Biochemist: The target is a STAS domain-containing protein from Alphaproteobacteria, possibly just one domain of it: MTVRLVDGVTIVLEGQCEIDDADPLLRHLLAAPHATVDWRLCQGAHTAIIQILLASKAVVHGLPDSIFLQRNVAPLVKKAQD

The binder is a nanobody, numbered sequentially along its chain: QVQLVESGGGLVQAGGSLRLSCAASGYTSSDRIVGWFRQAPGKEREGVAAMIMRVGLTLYADSVKGRFTISRDKGKNTVYLQMDSLKPEDTATYYCAAMFYYSKRGRYAHWGQGTQVTVSS

The two are predicted to dock like this:
């Protein structure tokens, strides 16, 4: 699965997270609002995924498995989380 | 404290329409994410539609695309779910939920109490 909630504490993003993954991501954040998002295996993310991470001020763990996400998205998400 | 109250549920014939409302109190920012979720007996709660309020981005489950529309009243803190072409499979308790960020407390999710939607064949 591209989006999973593990033990109620970590939301894992893996592979290519597309627009259809936005619903499970949002659902997990609402169920576990203090969960961290582990995106170390995330190779891509639709704009909707990125907007959810920014708007929720998600606390992310690690760096994504994508040069584009590392350079262009991760700094924004990490700033927003505080 | 923020409270969410759903309304607009009821009994409707297949093919009919209902409009659900989610009214928020306690002053919520438009910088939040608001979603509609539903739960049928014996099933897990599933997402139906959501809006990222700041940018107006809307998201829909595949099962409701083209039939349901999420919207908001910009002058009031109310989010709507217009449900058209209803099917018996849409029968569920519908919940609204909102994620807020409090600068000193972090992220909080608030859930409504739910409103029952029953679609008869």
């Amino acid at each position: 699965m591209t989006v999973r909630l593990v033990d109620g504490v970590t939301i894992v993003l893996e592979g290519q997270c597309e627009i259809d993954d936005a619903d499970p991501l949002l659902r997990h954040l609402l169920a576990a609002p203090h969960a961290t998002v582990d995106w170390r295996l995330c190779q891509g993310a639709h704009t909707a995924i990125i907007q959810i991470l920014l708007a929720s001020k998600a606390v992310v763990h690690g760096l994504p498995d994508s040069i584009f996400l590392q350079r262009n998205v991760a700094p924004l998400v990490k700033k927003a989380q505080d | 404290q923020v409270q969410l109250v759903e309304s607009g549920g009821g009994l409707v014939q297949a093919g009919g329409s209902l409009r659900l409302s989610c009214a928020a109190s306690g002053y919520t920012s438009s910088d939040r994410i608001v979603g509609w979720f539903r739960q049928a007996p014996g099933k897990e709660r599933e997402g139906v539609a959501a809006m990222i309020m700041r940018v107006g981005l809307t998201l829909y489950a595949d099962s409701v695309k083209g039939r349901f529309t999420i919207s908001r009243d910009k002058g009031k803190n109310t989010v709507y779910l217009q449900m058209d072409s209803l099917k018996p499979e849409d029968t569920a308790t519908y919940y609204c939920a909102a994620m807020f960020y409090y600068s000193k407390r972090g992220r909080y999710a608030h859930w409504g109490q739910g409103t029952q939607v029953t679609v008869s064949s």

How does it sit?

Structural biologist: Every structure and binding change here is computed, with variants judged by their predicted interfaces, and nothing is measured. The binder's F37, A97, M99, A109 and W111 gather around the target's helical L30. Binder I33, in CDR1, lies against target L26, I52, A55 and S56. In CDR2, binder I52 meets target Q51 and I52, while L57 and L59 touch target A48 and A22. In CDR3, Y101 rests on target K57, and R107 hydrogen-bonds to the backbone of target P33, A35 and K57. Framework D62 sits near the similarly charged target D20.

Biochemist: What happens to predicted binding with Y101->V + K104->G + Y108->E, all in CDR3?

Structural biologist: It improves, and this mutant becomes the incumbent. V101 keeps the tyrosine's contact with target K57 and adds S56, so a compact side chain may nestle closer. Position 104 has no steady contact either way, and E108 gives up a faint touch on target P33. The credit can't be divided among them.

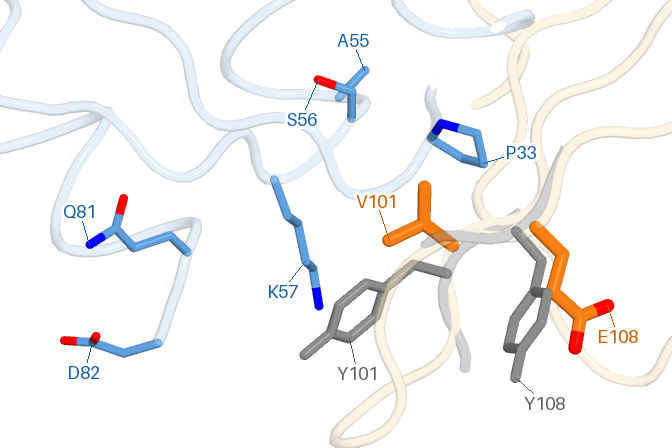
Y101->V and Y108->E near target P33, S56 and K57, with old side chains gray, new ones orange and target residues blue. In every panel, a dashed line is a polar contact in that particular model; the discussion ignores those that don't recur across predictions.

Biochemist: Does the binder's I52->G variant bind more tightly than the incumbent?

Structural biologist: No, predicted binding is essentially unchanged, so the incumbent stays. Glycine loses the packing on target Q51 and I52, but binder V55 now reaches target A55, and L57 moves from target A48 to I52. These neighbors seem to compensate, although binder R54 also ends up near the positive target K57.

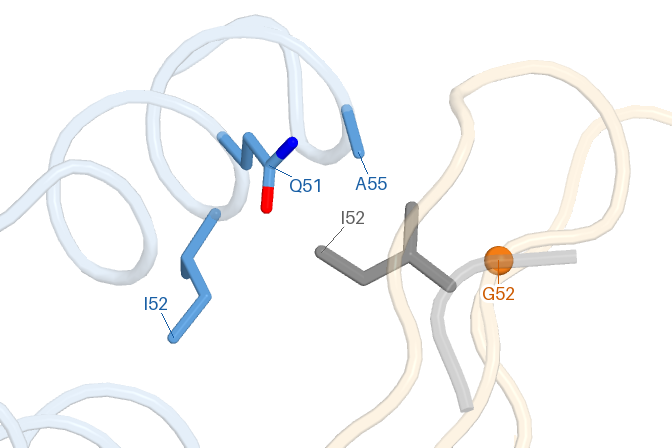
I52->G beside target Q51, I52 and A55.

Biochemist: Is I52->V + L57->W + S103->P likely to make the binder stickier?

Structural biologist: No, it is predicted to be less sticky, and we keep the incumbent. Binder V52 trades target Q51 and I52 for A55, and W57 holds target A48 but loses Q51. Position 103 has no steady contact before or after. Framework W111 also leaves target L30, so thinner packing may be the cost.

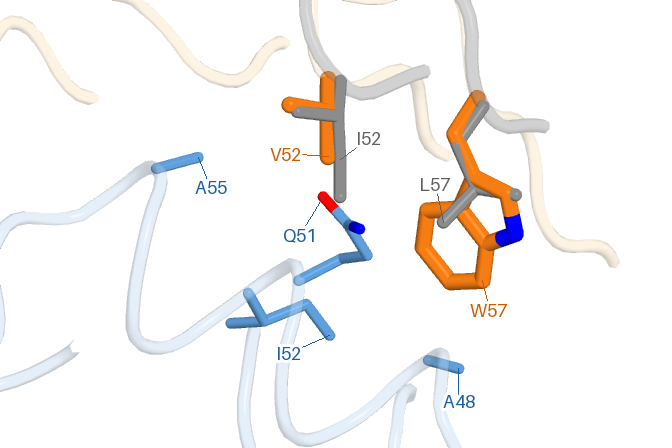
L57->W and I52->V with target A48, Q51, I52 and A55.

Biochemist: What does M99->I + G106->R + R107->N do to the strength of the complex?

Structural biologist: It strengthens the modelled complex, making this the new incumbent. I99 keeps target L29 and L30, a natural match for a branched hydrocarbon, but releases S56. R106 picks up target H34. N107 replaces arginine's packing and its bonds to target P33 and K57 with a hydrogen bond to the S56 backbone. Elsewhere, binder S103 bonds to target K57, V101 reaches A55, and L59 takes over A48 from L57. CDR3 appears to settle differently, though no single mutation can claim the gain.

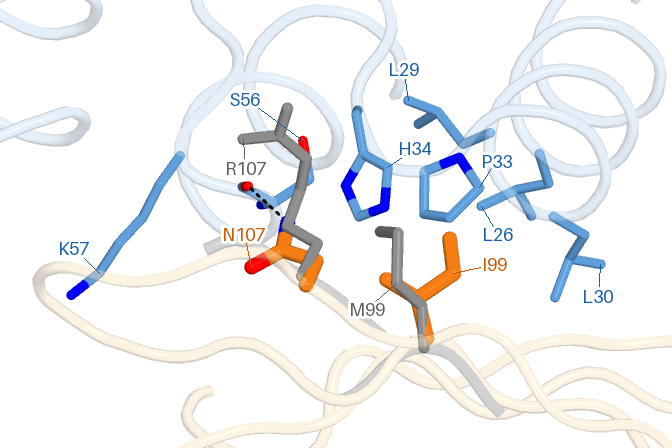
R107->N and M99->I among target L29, L30, P33, H34 and S56.

Biochemist: Should I33->T + I52->L + Y102->L be considered a gain-of-binding mutant?

Structural biologist: No, it loses much of its predicted binding and is set aside. The prediction can't place it reliably, so only the old contacts guide us. Binder I33 covers target A55 and S56, binder I52 covers target Q51, I52 and A55, and Y102 just grazes target K57. A smaller, polar threonine might cover that patch poorly.

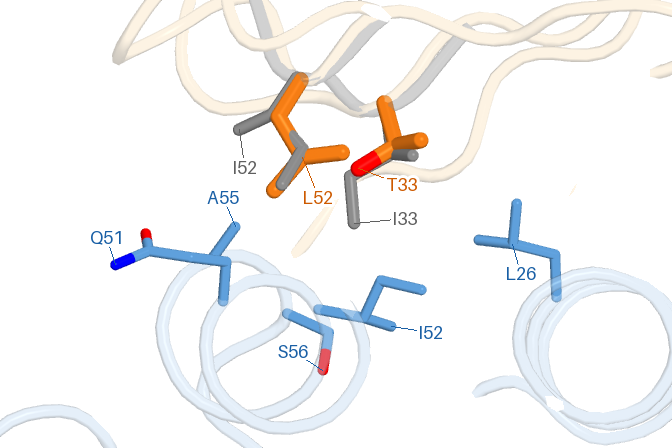
I52->L and I33->T laid onto the earlier pose, near target Q51, I52, A55 and S56.

Biochemist: Would L57->F + V101->A + N107->F help or hurt the interaction?

Structural biologist: Hurt, badly, in the prediction, with no dependable pose, so the incumbent holds. Phenylalanine's side chain can't make a hydrogen bond like N107's to the target S56 backbone. Alanine offers less than V101 to target A55, S56 and K57, and F57 puts a ring where leucine meets target Q51. Any of these could matter.

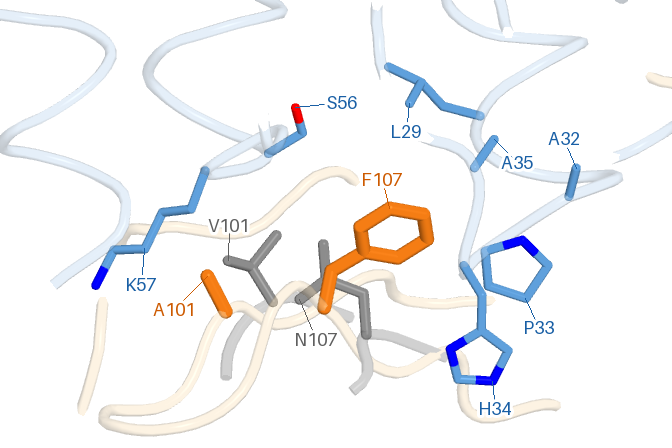
N107->F and V101->A near target P33, H34, S56 and K57.

Biochemist: What happens if we go with I52->V + L57->Y + R106->K?

Structural biologist: Predicted binding gets far weaker, and we drop the mutant. Its placement is uncertain. In the incumbent, binder I52 and L57 share target Q51, while R106 lies on target H34. Valine at 52 with an aromatic at 57 has now fared poorly twice, but which is responsible remains open.

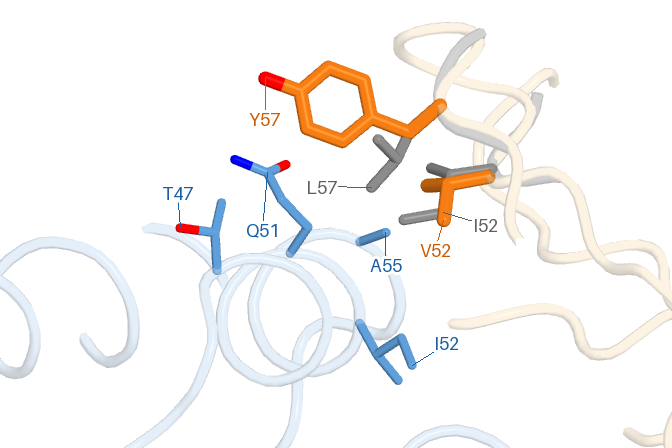
I52->V and L57->Y overlaid on the earlier pose, beside target Q51, I52 and A55.

Biochemist: Does I33->Y + A98->Q + S103->D bind more tightly than the incumbent?

Structural biologist: No, computed binding is much weaker, without a trustworthy pose, so nothing carries forward. Tyrosine may crowd target A55 and S56, where binder I33 fits, and glutamine adds polar bulk where A98 skims target L30. Aspartate might seem a good replacement for S103's bond to target K57, but any benefit is hidden here.

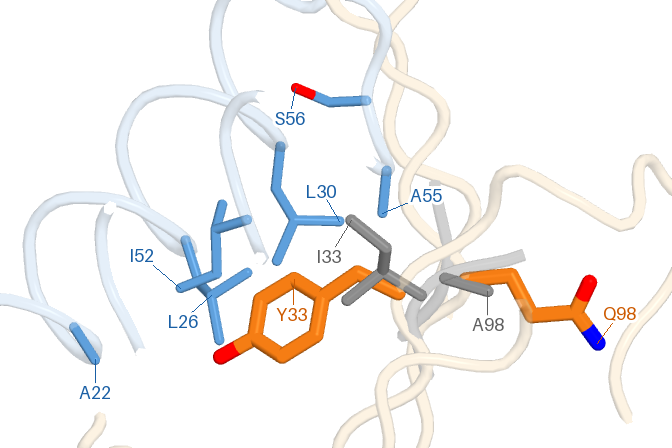
I33->Y and A98->Q placed on the earlier pose, with target L26, L30, A55 and S56.

Biochemist: Is I52->T + A97->G + N107->D likely to be stickier?

Structural biologist: No, far less sticky by prediction, and the incumbent remains. No clear docking emerges. Glycine removes the A97 methyl that touches target L30, and threonine brings a hydroxyl toward target I52. Aspartate lacks asparagine's amide donor, which could cost the bond to the target S56 backbone.

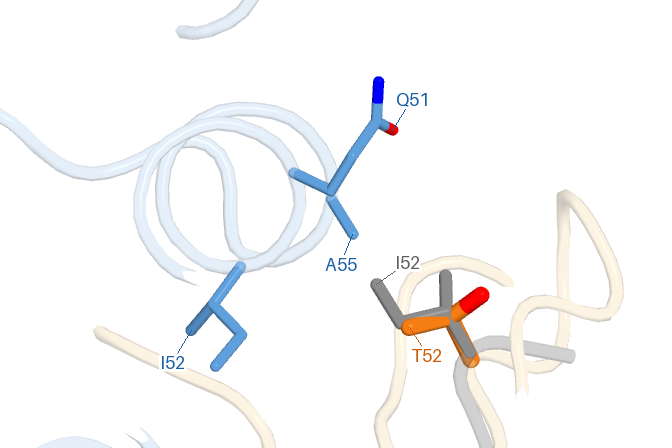
I52->T superimposed on the earlier pose, by target Q51, I52 and A55.

Biochemist: What does I52->V + N107->T + A109->V do to the complex?

Structural biologist: It sharply weakens the predicted complex and leaves the pose unresolved, so we pass on it. Threonine may be too short for N107's bond to target S56, and valine may crowd A109's spot against target L30 and P33. Since glycine was tolerated at binder position 52 earlier, I hesitate to blame trimming there alone.

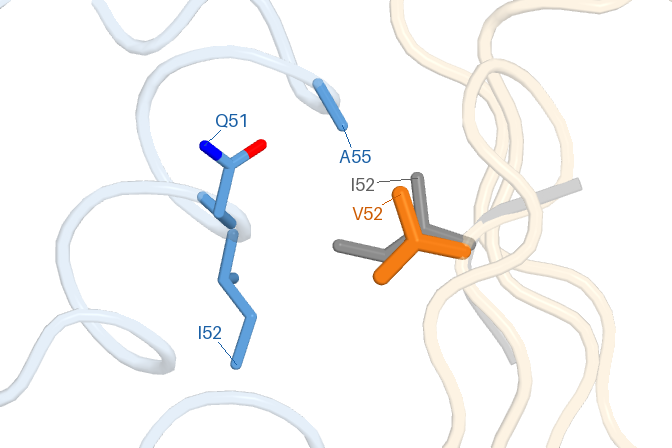
I52->V set onto the earlier pose, facing target Q51, I52 and A55.

Biochemist: Does V101->Y + Y102->E + A109->F count as gaining binding?

Structural biologist: No, the predicted loss is large, with no credible pose, and the incumbent stands. Position 102 has only a glancing contact with target K57, and the starting design accommodated Y101. That makes me suspect the ring replacing A109 against target L30 and P33, though this mutant doesn't isolate it.

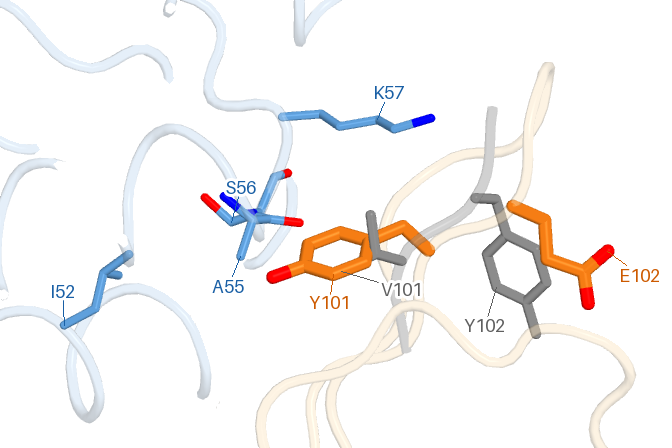
V101->Y and Y102->E mapped onto the earlier pose, near target A55, S56 and K57.

Biochemist: Would I99->W + R106->T + A109->Y help or hurt?

Structural biologist: It is predicted to hurt severely and isn't kept. Binder I99 and A109 both touch target L30, so two large rings may overfill that area, while threonine may not reach target H34 as R106 does. Without a reliable pose, that is inference.

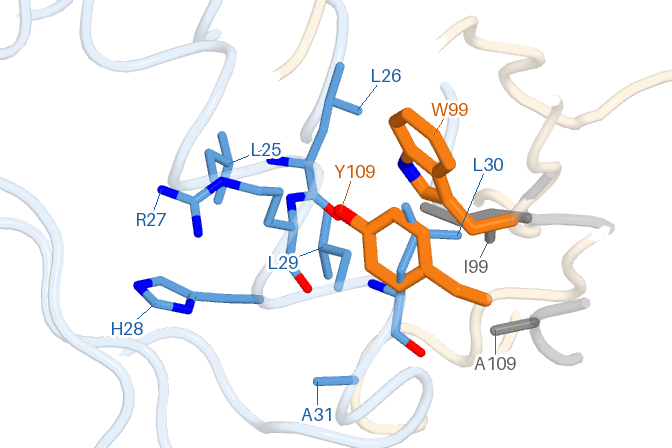
A109->Y and I99->W laid over the earlier pose, around target L26, L29 and L30.

Biochemist: What happens to binding with A50->V + L59->M + A98->F?

Structural biologist: Computed binding falls steeply, so we stay with the incumbent. Binder A50 and A98 only brush target L26 and L30, and L59 rests on target A48. A light contact needn't mean spare room, and larger residues could disturb the nanobody itself, but the pose is too uncertain to tell.

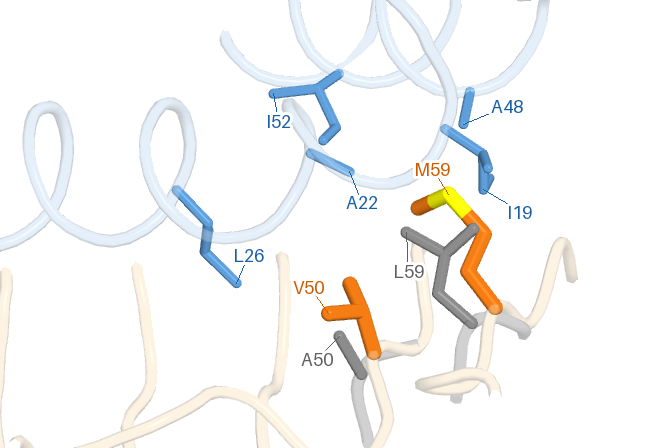
L59->M and A50->V near target A22, L26 and A48.

Biochemist: Is D31->Y + V101->I + R106->H a tighter binder than the incumbent?

Structural biologist: No, it is predicted to be far weaker, has no settled pose, and is discarded. Binder D31 scarcely reaches target A55, V101 sits on target A55, S56 and K57, and R106 lies on target H34. Added bulk near target A55 might interfere, but these contacts don't single out a cause.

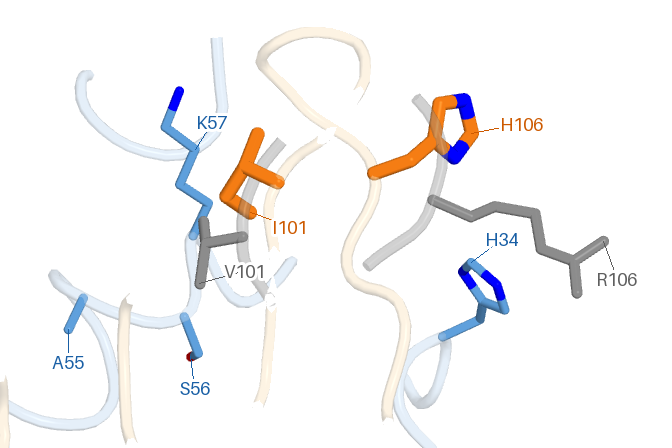
V101->I and R106->H with target H34, A55, S56 and K57.

Biochemist: Is R32->N + M53->A + R105->G, one mutation in each CDR, likely to make it stickier?

Structural biologist: Yes, it is predicted to be stickier and becomes the incumbent. None of the old side chains has a steady contact, and of the new residues only G105 grazes the target, at H34 and V59. Yet binder S103 and G104 now hydrogen-bond to the backbone of target D82 and Q81, and N107's backbone bonds to target H34. Packing is lost between binder I52 and target Q51, L59 and target A48, and R106 and target H34. Perhaps a more flexible, less positive CDR3 settles better, though the mutations aren't separated.

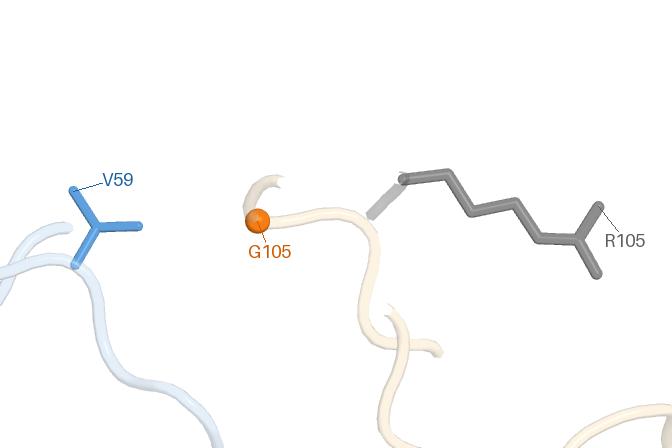
R105->G near target V59, with the old binder laid onto the new pose.

Biochemist: What does V101->Y + S103->F + G104->T do to the strength of the complex?

Structural biologist: It greatly weakens the modelled complex, with no convincing pose, so it goes no further. Phenylalanine removes the hydroxyl of S103, a residue bonded to target K57 and D82. Threonine may restrict the backbone shape that lets G104 pair with target Q81, and tyrosine adds bulk at target S56 and K57.

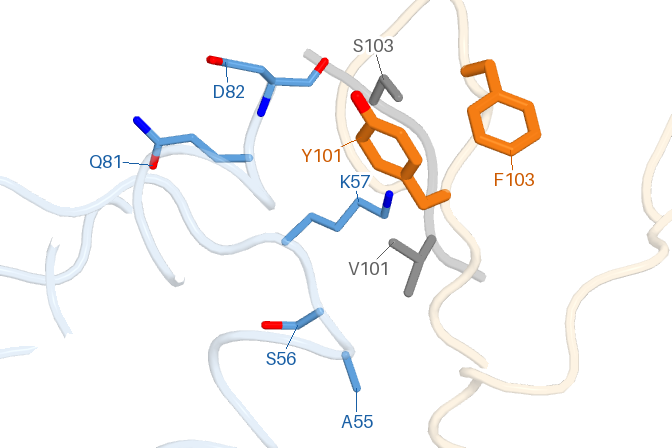
V101->Y and S103->F beside target S56, K57, Q81 and D82.

Biochemist: Should S103->G be considered a gain-of-binding variant?

Structural biologist: Yes, it gains predicted binding and takes over as the incumbent. Serine's hydrogen bonds to target K57 and D82 disappear, and glycine only brushes target K57 and Q81, so the contacts don't explain the gain. Glycine may ease a strained turn. Evidently those bonds are dispensable, so their loss alone is unlikely to explain the F103 or D103 mutants.

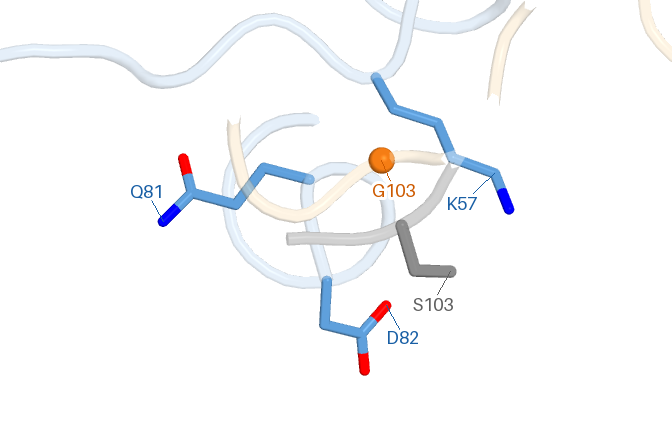
S103->G with target K57, Q81 and D82.

Biochemist: Would I99->V help or hurt the interaction?

Structural biologist: Hurt, and the predicted loss is large, so isoleucine stays. V99 still touches target L29 and L30, while binder I33 shifts from target A55 to L26 and N107 adds target P33. Those changes hardly account for such a drop. Valine is one carbon smaller and may leave the space against the leucines underfilled.

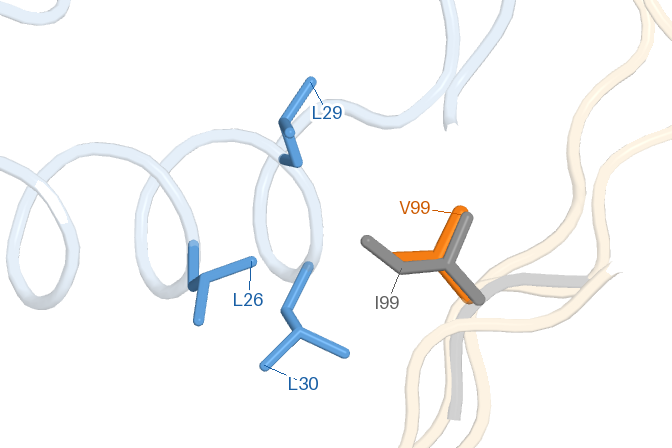
I99->V against target L26, L29 and L30.

Biochemist: Which design is best overall?

Structural biologist: The incumbent carrying S103->G, which has a confidently modelled interface and far better predicted binding than the start: QVQLVESGGGLVQAGGSLRLSCAASGYTSSDNIVGWFRQAPGKEREGVAAMIARVGLTLYADSVKGRFTISRDKGKNTVYLQMDSLKPEDTATYYCAAIFVYGGGRNEAHWGQGTQVTVSS

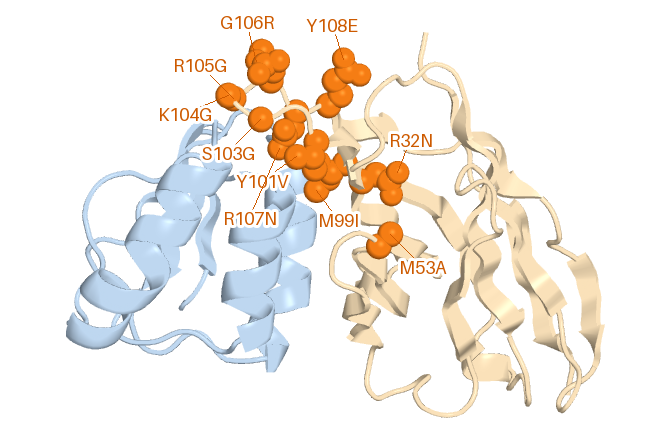
The whole final complex, with the target pale blue, the binder pale orange and side chains that differ from the start as orange spheres.

Biochemist: So what does this target want from a binder?

Structural biologist: The predictions favor a close hydrophobic fit around target L29 and L30, supplied by binder F37, A97, I99, A109 and W111. Position 99 gives the clearest lesson, with isoleucine strongly preferred to valine. Around target A55, S56 and K57, they favor the moderate aliphatic side chains of binder I33 and V101, plus N107 to bond with the S56 backbone, though that evidence comes from combined mutations. Binder I52 and L57 add packing on target I52 and A48, but position 52 looks negotiable.

They also favor glycines at binder positions 103 to 105, where G104 pairs with the backbone of target Q81, and only the glycine at 103 is shown to help on its own. They argue against shrinking I99 and, more tentatively, against enlarging the alanines at 98 and 109, putting aromatics at 57, or replacing I33 or N107.